A tryptophan on a proline-rich loop marks one edge of this site on a DUF7226 domain-containing protein from a Myxococcales bacterium. Nearby lie aspartates, a histidine, two aromatic residues and several arginines. The binder is a 73-residue helical minibinder. Every structure and effect described here comes from computed models of the complex, and none has been measured.

Target sequence: MQTLDVPQANDLDTVRAVVHAAWRGAGNLDAIADFTGFSRRHTHYRAHAARILGLLRVEEDEVFLTPLGERLVGTDPHTDKERMVLGQAVEQSPVMQVLAPDLLGREPPSIDDLAERLFQECKLSTTTARRRANGLLAWRRRVLGHALKGWPEPAPAEPAKPKTKGEQLSLF

Starting binder: VEREIRRTRRSLERAERATKKAVEEFQEALQSLGDKELARELGFQFRVGAEDVLMDIDNKLNLVDALEAELAQ

The predicted pose of the binder on its target:
Amino acid sequence: MQTLDVPQANDLDTVRAVVHAAWRGAGNLDAIADFTGFSRRHTHYRAHAARILGLLRVEEDEVFLTPLGERLVGTDPHTDKERMVLGQAVEQSPVMQVLAPDLLGREPPSIDDLAERLFQECKLSTTTARRRANGLLAWRRRVLGHALKGWPEPAPAEPAKPKTKGEQLSLF
Amino acid sequence: VEREIRRTRRSLERAERATKKAVEEFQEALQSLGDKELARELGFQFRVGAEDVLMDIDNKLNLVDALEAELAQ
Repeated sequence: MQTLDVPQANDLDTVRAVVHAAWRGAGNLDAIADFTGFSRRHTHYRAHAARILGLLRVEEDEVFLTPLGERLVGTDPHTDKERMVLGQAVEQSPVMQVLAPDLLGREPPSIDDLAERLFQECKLSTTTARRRANGLLAWRRRVLGHALKGWPEPAPAEPAKPKTKGEQLSLF
Repeated sequence: VEREIRRTRRSLERAERATKKAVEEFQEALQSLGDKELARELGFQFRVGAEDVLMDIDNKLNLVDALEAELAQ
């Protein structure tokens, strides 16, 4: 099932938003789309990535939060604790071990090597495989804490506090 | 027909690059915002919209790839 298993959601913050919706009680893809405001199609891509990472389980349109997904949403976004959970998700993923076992290594895999792996494993065109390889490299940057240009640094970690209904800014 | 397909690919690739650049520039502009939580939220909202556009461009590039493969025969 290699072609169908290539993740297409490149921004792990949007994947986290889908996992957060499940934690809030959204039990299927339509409920997740309603909660997040994502289109149904883009919700599908993001939930598929969450499933690949073992953060959600998806069965016949029903969605279940996994213990790893619960750990993820229990962290503050863009902190070392969040990145540790995301790294564990990548490393434990059987799909990611086939596609990019070296993704989180000391050196980034070259885009050419990664694209060739995707071309061979997933029967993608050369140009599509390169676009998917760029997406996986974006996952690496996010997991290792390489900030996007211009992204504000996270505040220092604070003691855990309950989230309130009015704090939408803390949901990702 | 081949010329039209190449033009379409080039236009889609320009749109892709421009979308990625817009995210970088928007987030760079947010660096001066004193409220870091607001900056993060605004940056995230912009990135969500940009990723939606990039997903749609990617799907169209996949179609262009298929058309070019057919014409190469």

Substitutions are always in the binder. Each variant is made from and compared with the baseline, the best design so far, which is initially the starting binder.

Q: Binder K36 has no lasting contact with the target, while D52, also on helix 2, hydrogen-bonds to target H42 and forms a salt bridge with target R46. Is K36R+D52H predicted to help or hurt?

A: Hurt, and badly. The model cannot place this variant reliably, so no new contacts can be read. Histidine lacks the negative charge that suits R46, making D52H the likelier cause, though the substitutions are not tested separately.

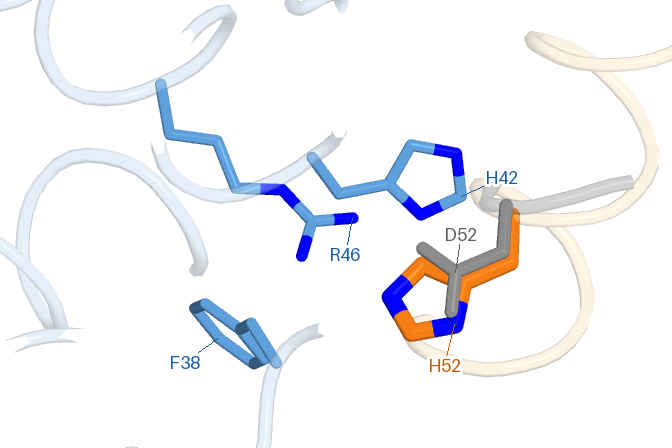
D52H beside target F38, H42 and R46, with the old side chain gray, the new one orange and target residues blue. Dashes in these pictures mark polar contacts in a single prediction; the text goes by what most predictions agree on, which may be fewer bonds.

Q: On helix 1, E24 grazes target K149. On helix 2, R47 forms salt bridges with target D11 and D13 and rests against target W151. How does E24Q+R47I look for predicted binding?

A: Poor; it deteriorates. Q24 makes no regular contact, and I47 keeps the tryptophan but reaches neither aspartate. Binder E51 also loses hydrogen bonds to target N10, D11 and T14. A hydrocarbon side chain seems to do only part of the arginine's job.

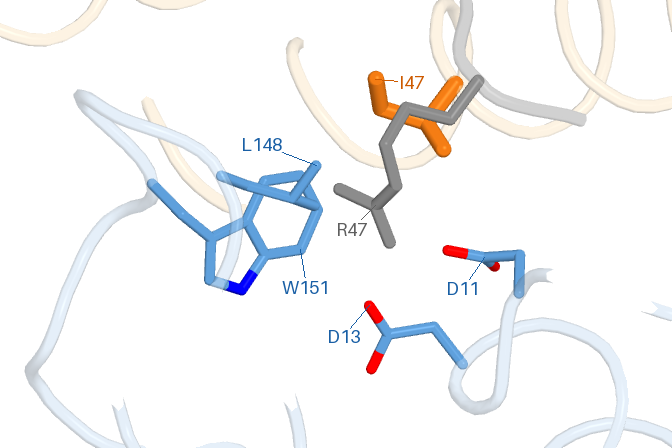
R47I with target D11, D13, L148 and W151.

Q: Q27, on helix 1, leans on target W151. E51, on helix 2, hydrogen-bonds to target T14 and the backbone of N10 and D11, and pairs with target R46. Is Q27V+E51T predicted to bind more tightly than the baseline?

A: No, far less tightly, and its placement becomes uncertain. Threonine is short and uncharged, so it probably cannot maintain the glutamate's network. Valine at 27 may contribute too.

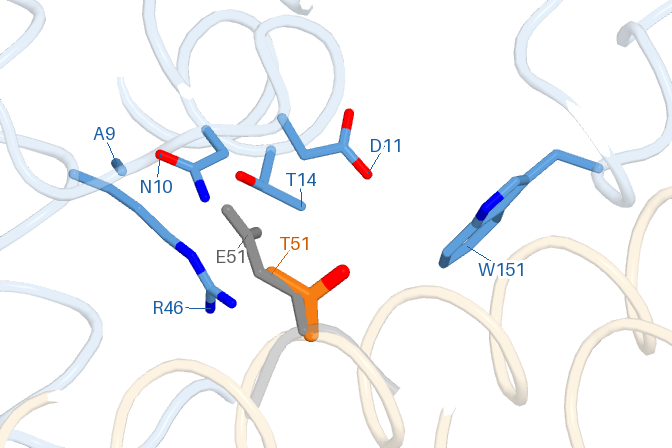
E51T with target A9, N10, D11, T14, R46 and W151.

Q: R40, on helix 2, only brushes target W151, E153, P154, A155 and F172. What is R40I likely to do to modelled binding?

A: Likely nothing. I40 settles against target P152, E153 and P154. Isoleucine is a reasonable partner for proline rings, but packing at this edge apparently adds little, and the baseline keeps its arginine.

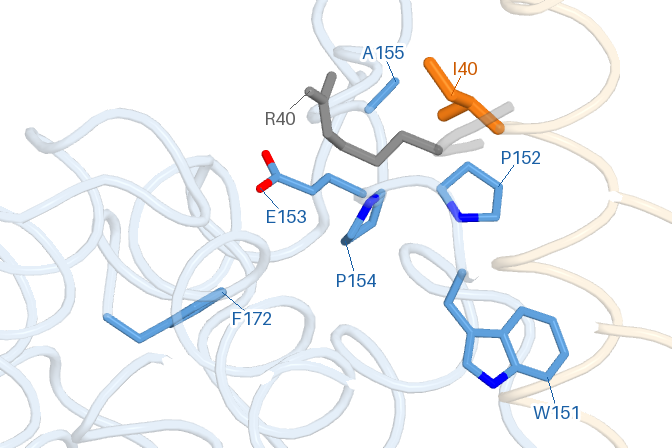
R40I beside the target stretch from W151 to A155, and F172.

Q: Binder Q27 touches target W151, and E51 links target N10, D11, T14 and R46. True or false: with Q27S+E51R, the binder is no longer predicted to bind as well as the baseline.

A: True, by a wide margin, and no dependable binding arrangement emerges. Arginine would bring a positive charge up to R46 and could not accept hydrogen bonds as glutamate does. That is a plausible cause, although position 27 again changes alongside it.

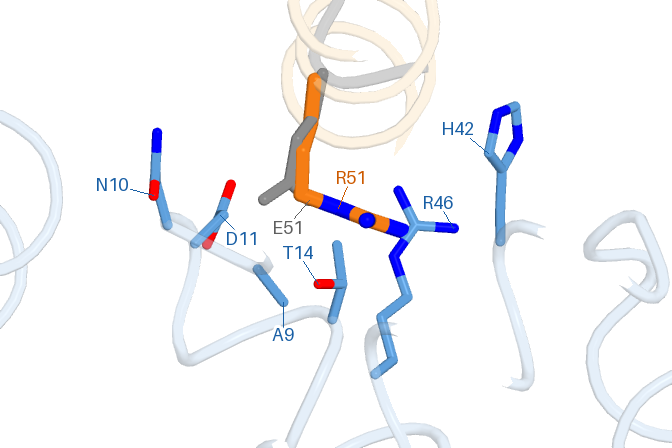
E51R, with the variant laid onto the baseline's pose, near target N10, D11, T14 and R46.

Q: Binder R47 bridges target D11 and D13 and touches W151. M55, on helix 2, nestles among target A9, H42, Y45 and R46. Does R47W+M55D help or hurt in the model?

A: It hurts greatly, leaving the binder without a trustworthy position. Tryptophan cannot form the salt bridges, and aspartate puts a short, charged group where a flexible, nonpolar one fills space. Either loss could account for the result.

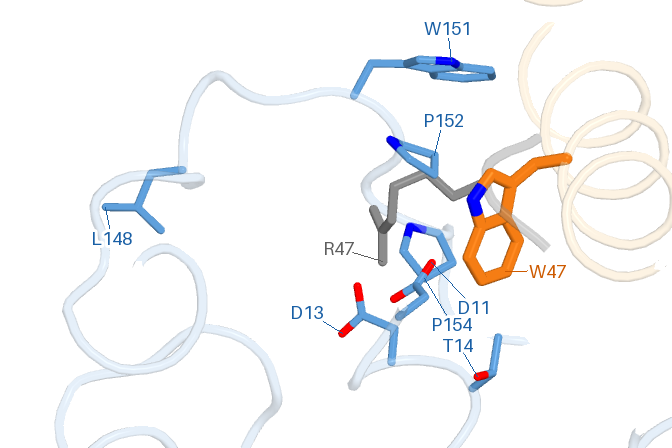
R47W with target D11, D13, T14 and W151.

Q: E37, on helix 2, stays clear of the target, whereas R47 pairs with target D11 and D13 beside W151. How does modelled binding look with E37D+R47E?

A: Poor; it weakens. D37 still makes no contact, while E47 lies against both aspartates, like charge against like. The binder shifts, its Q31 leaves target G150, and its E51 loses hydrogen bonds to target D11 and T14. Repulsion probably contributes, in keeping with a preference for positive charge at 47.

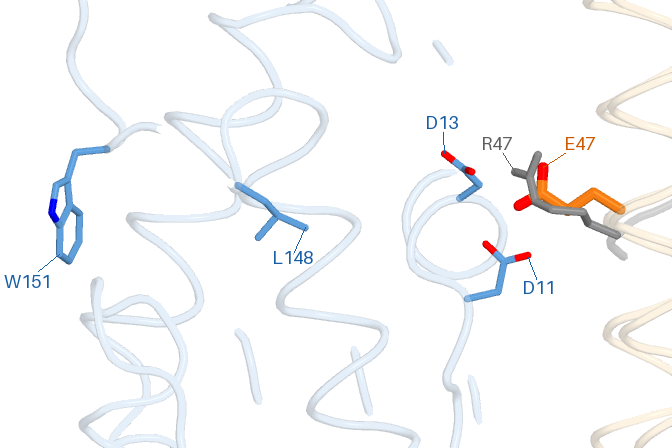
E47 replacing arginine in R47E, near target D11, D13, L148 and W151.

Q: On helix 2, A39 just reaches target P152, and N59 hydrogen-bonds to target Y45. Is A39Q+N59L expected to bind more tightly than the baseline?

A: No, about as tightly. Q39 still only skims the proline, and L59 lies against target R41 and Y45. Binder N62 gains a hydrogen bond to target Q8, but V48 leaves target F38 and E51 loses its bonds to the target backbone. Gains and losses may cancel, and neither substitution is kept.

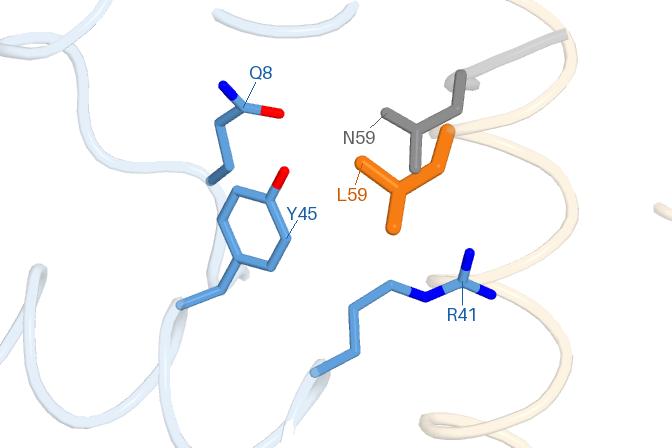
N59L with target Q8, R41 and Y45.

Q: Binder M55 sits among target A9, H42, Y45 and R46. Its neighbour D56 forms a salt bridge with target R41 and a hydrogen bond with H42. What is M55K+D56A likely to do to predicted binding?

A: Likely diminish it sharply; the model finds no convincing way to dock the variant. Lysine adds positive charge near R46 while alanine removes an acid that meets R41. Both seem unsuited to this basic patch, and their effects cannot be separated.

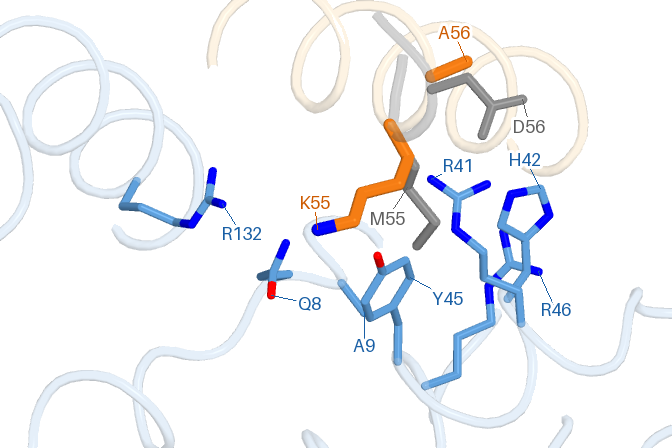
M55K+D56A, laid onto the baseline's pose, near target A9, R41, H42, Y45 and R46.

Q: Binder K36 makes no consistent contact with the target. True or false: with K36N, predicted binding falls below the baseline's.

A: False; it stays about the same, and the baseline stands. N36 is equally detached, though binder D58 picks up a hydrogen bond to target Q8. This tolerance fits the suspicion that D52H drove the earlier loss with K36R+D52H.

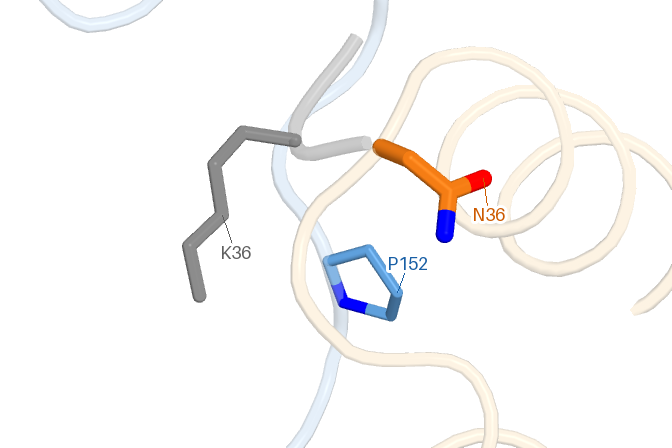
K36N with target P152.

Q: Binder E37 has no regular partner on the target. Is the charge reversal E37K predicted to help or hurt?

A: Neither, so it is not kept. K37 finds no partner either, and binder D65 loses its salt bridge to target R131 at no evident cost. Charge at 37 appears unimportant, which points toward R47E as the trouble in E37D+R47E.

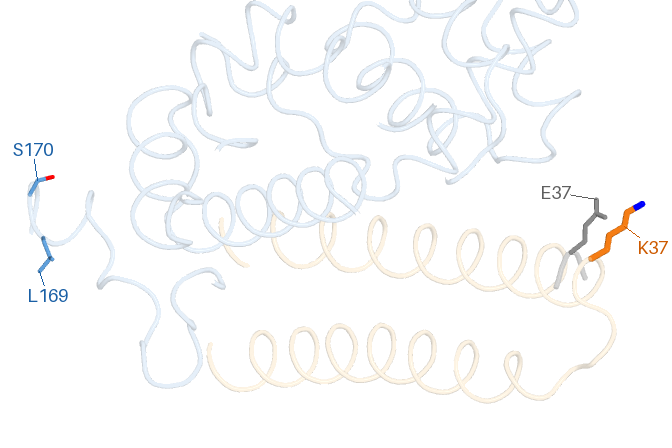
E37K with target L169 and S170.

Q: Binder E24 lightly touches target K149, and E51 ties together target N10, D11, T14 and R46. What is the predicted outlook for E24H+E51P?

A: Very poor; binding deteriorates so far that the complex is not reliably modelled. Proline offers no carboxylate and tends to disrupt a helix. All three replacements of E51 accompany large losses, which suggests that the glutamate matters, although none is tested alone.

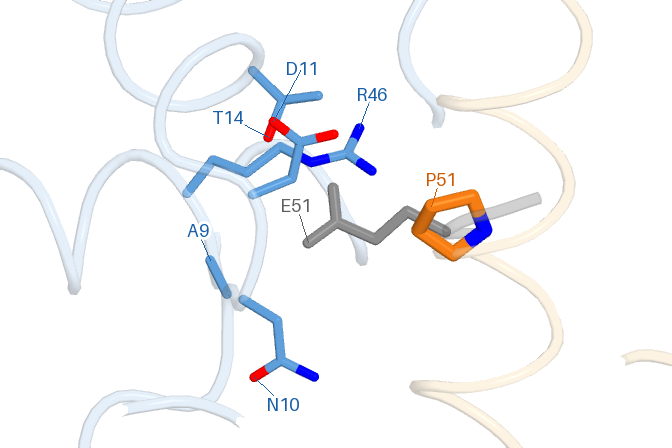
E51P with target A9, N10, D11, T14 and R46.

Q: Binder E41, on helix 2, forms no persistent contact. Does E41V bind more tightly than the baseline in the model?

A: No, about as tightly. V41 also stays off the target, and binder Q31 loses touch with target G150. The position probably lies outside the working interface, and the baseline is unchanged.

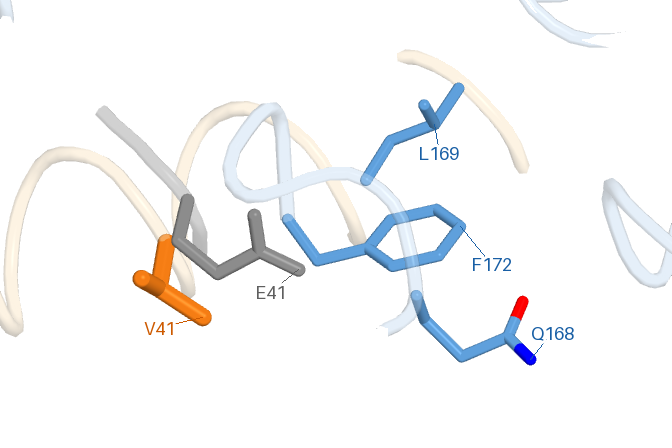
E41V with target Q168, L169 and F172.

Q: L54 lies on helix 2, between E51 and D58, without a stable contact of its own. What is L54D likely to do to computed binding?

A: Likely enhance it, and greatly. This variant becomes the baseline. D54 itself only grazes target N10. Elsewhere, binder E16 gains a salt bridge to target R131, M55 reaches target Q8, and D56 presses against target H42, while Q31, N62 and D65 each lose a contact. The aspartate's own contact does not explain so large a gain, but extra negative charge may suit the arginine-rich surroundings.

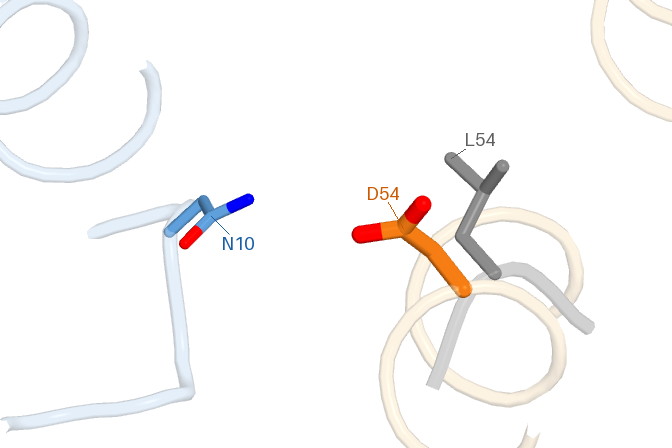
L54D beside target N10.

Q: Binder V48, on helix 2, rests against target F38. True or false: adding V48E leaves predicted binding weaker than that of the L54D baseline.

A: True, much weaker. E48 still touches F38. Binder M55 moves from target Q8 to R46, F44 leaves target F172, and D56 loses its packing against target H42. A carboxylate is probably a poor replacement for a nonpolar group against an aromatic ring, so extra negative charge does not help everywhere.

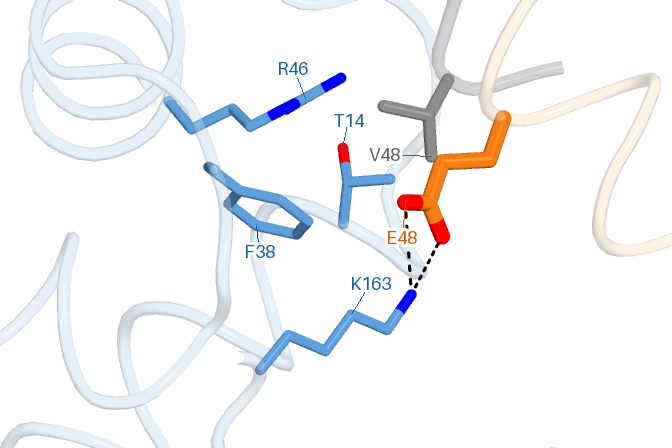
V48E with target T14, F38, R46 and K163.

Q: Binder R14, on helix 1, does not engage the target. In the current baseline, N59 hydrogen-bonds to target Q8 and Y45 and lies against the tyrosine. Is R14N+N59D expected to help or hurt?

A: Help, and both substitutions join L54D in the baseline. N14 stays out of contact. D59 keeps both interactions with Y45 and trades Q8 for a salt bridge with target R41, while binder D54 now hydrogen-bonds to target N10. The salt bridge, which neither asparagine nor leucine can make, is a plausible reason. R14N also makes the binder less positive, however, and may share the credit.

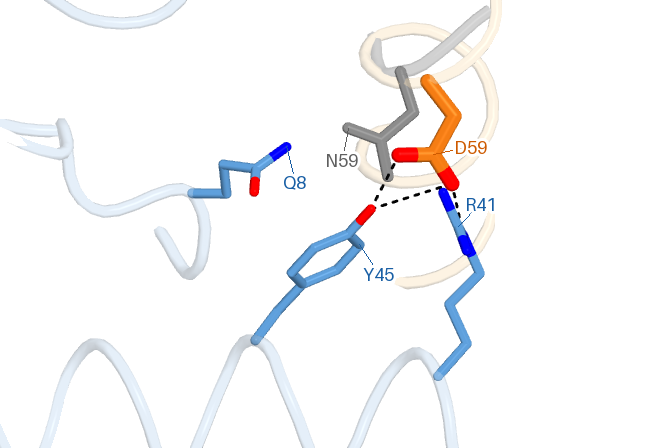
N59D with target Q8, R41 and Y45.

Q: Binder I57, on helix 2, lies against target R131. How does I57E look for predicted binding?

A: Very poor; binding drops steeply and the model loses confidence in where the binder sits. Although an acid beside an arginine seems attractive, isoleucine may be supporting the arginine's hydrocarbon stem or the binder's own fold. Glutamate might also crowd the binder's acids at 54 and 58.

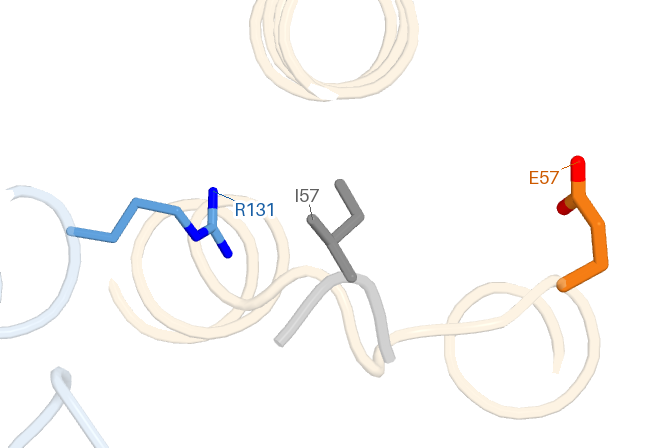
I57E, with the variant laid onto the baseline's pose, beside target R131.

The best design overall carries R14N+L54D+N59D. It is predicted to bind far better than the starting binder, and its interface is modelled with confidence.

Final binder: VEREIRRTRRSLENAERATKKAVEEFQEALQSLGDKELARELGFQFRVGAEDVDMDIDDKLNLVDALEAELAQ

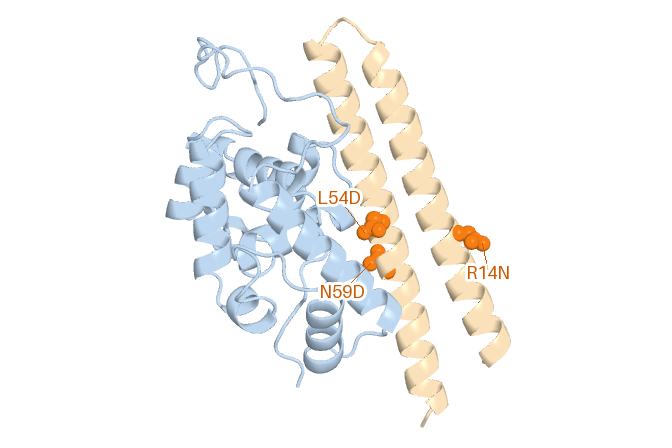
The whole final complex, with the target pale blue, the binder pale orange and side chains that differ from the start as orange spheres.

The predictions favor a binder whose second helix presents acids in specific places. E51 meets target N10, D11, T14 and R46, and D52 and D56 hydrogen-bond to target H42, with D52 also pairing with R46. D58 pairs with target R131 and R132, and D59 with target R41. D54, the one substitution that brings a gain alone, ends up bonded to target N10 and R131. Opposite target D11 and D13, the preference reverses: arginine at 47 meets both and also touches target W151.

Between these charges, the models favor nonpolar side chains: V48 against target F38, M55 among target A9, H42, Y45 and R46, and I57 against target R131. Binder V23, Q27, L30 and F46 surround target W151, though their individual importance is not established. Positions 36, 37, 40 and 41 tolerate the single substitutions tried. The clearest things to avoid are acids at 48 and 57. Variants with paired substitutions also argue against charging position 55 or giving up R47, E51 or D52.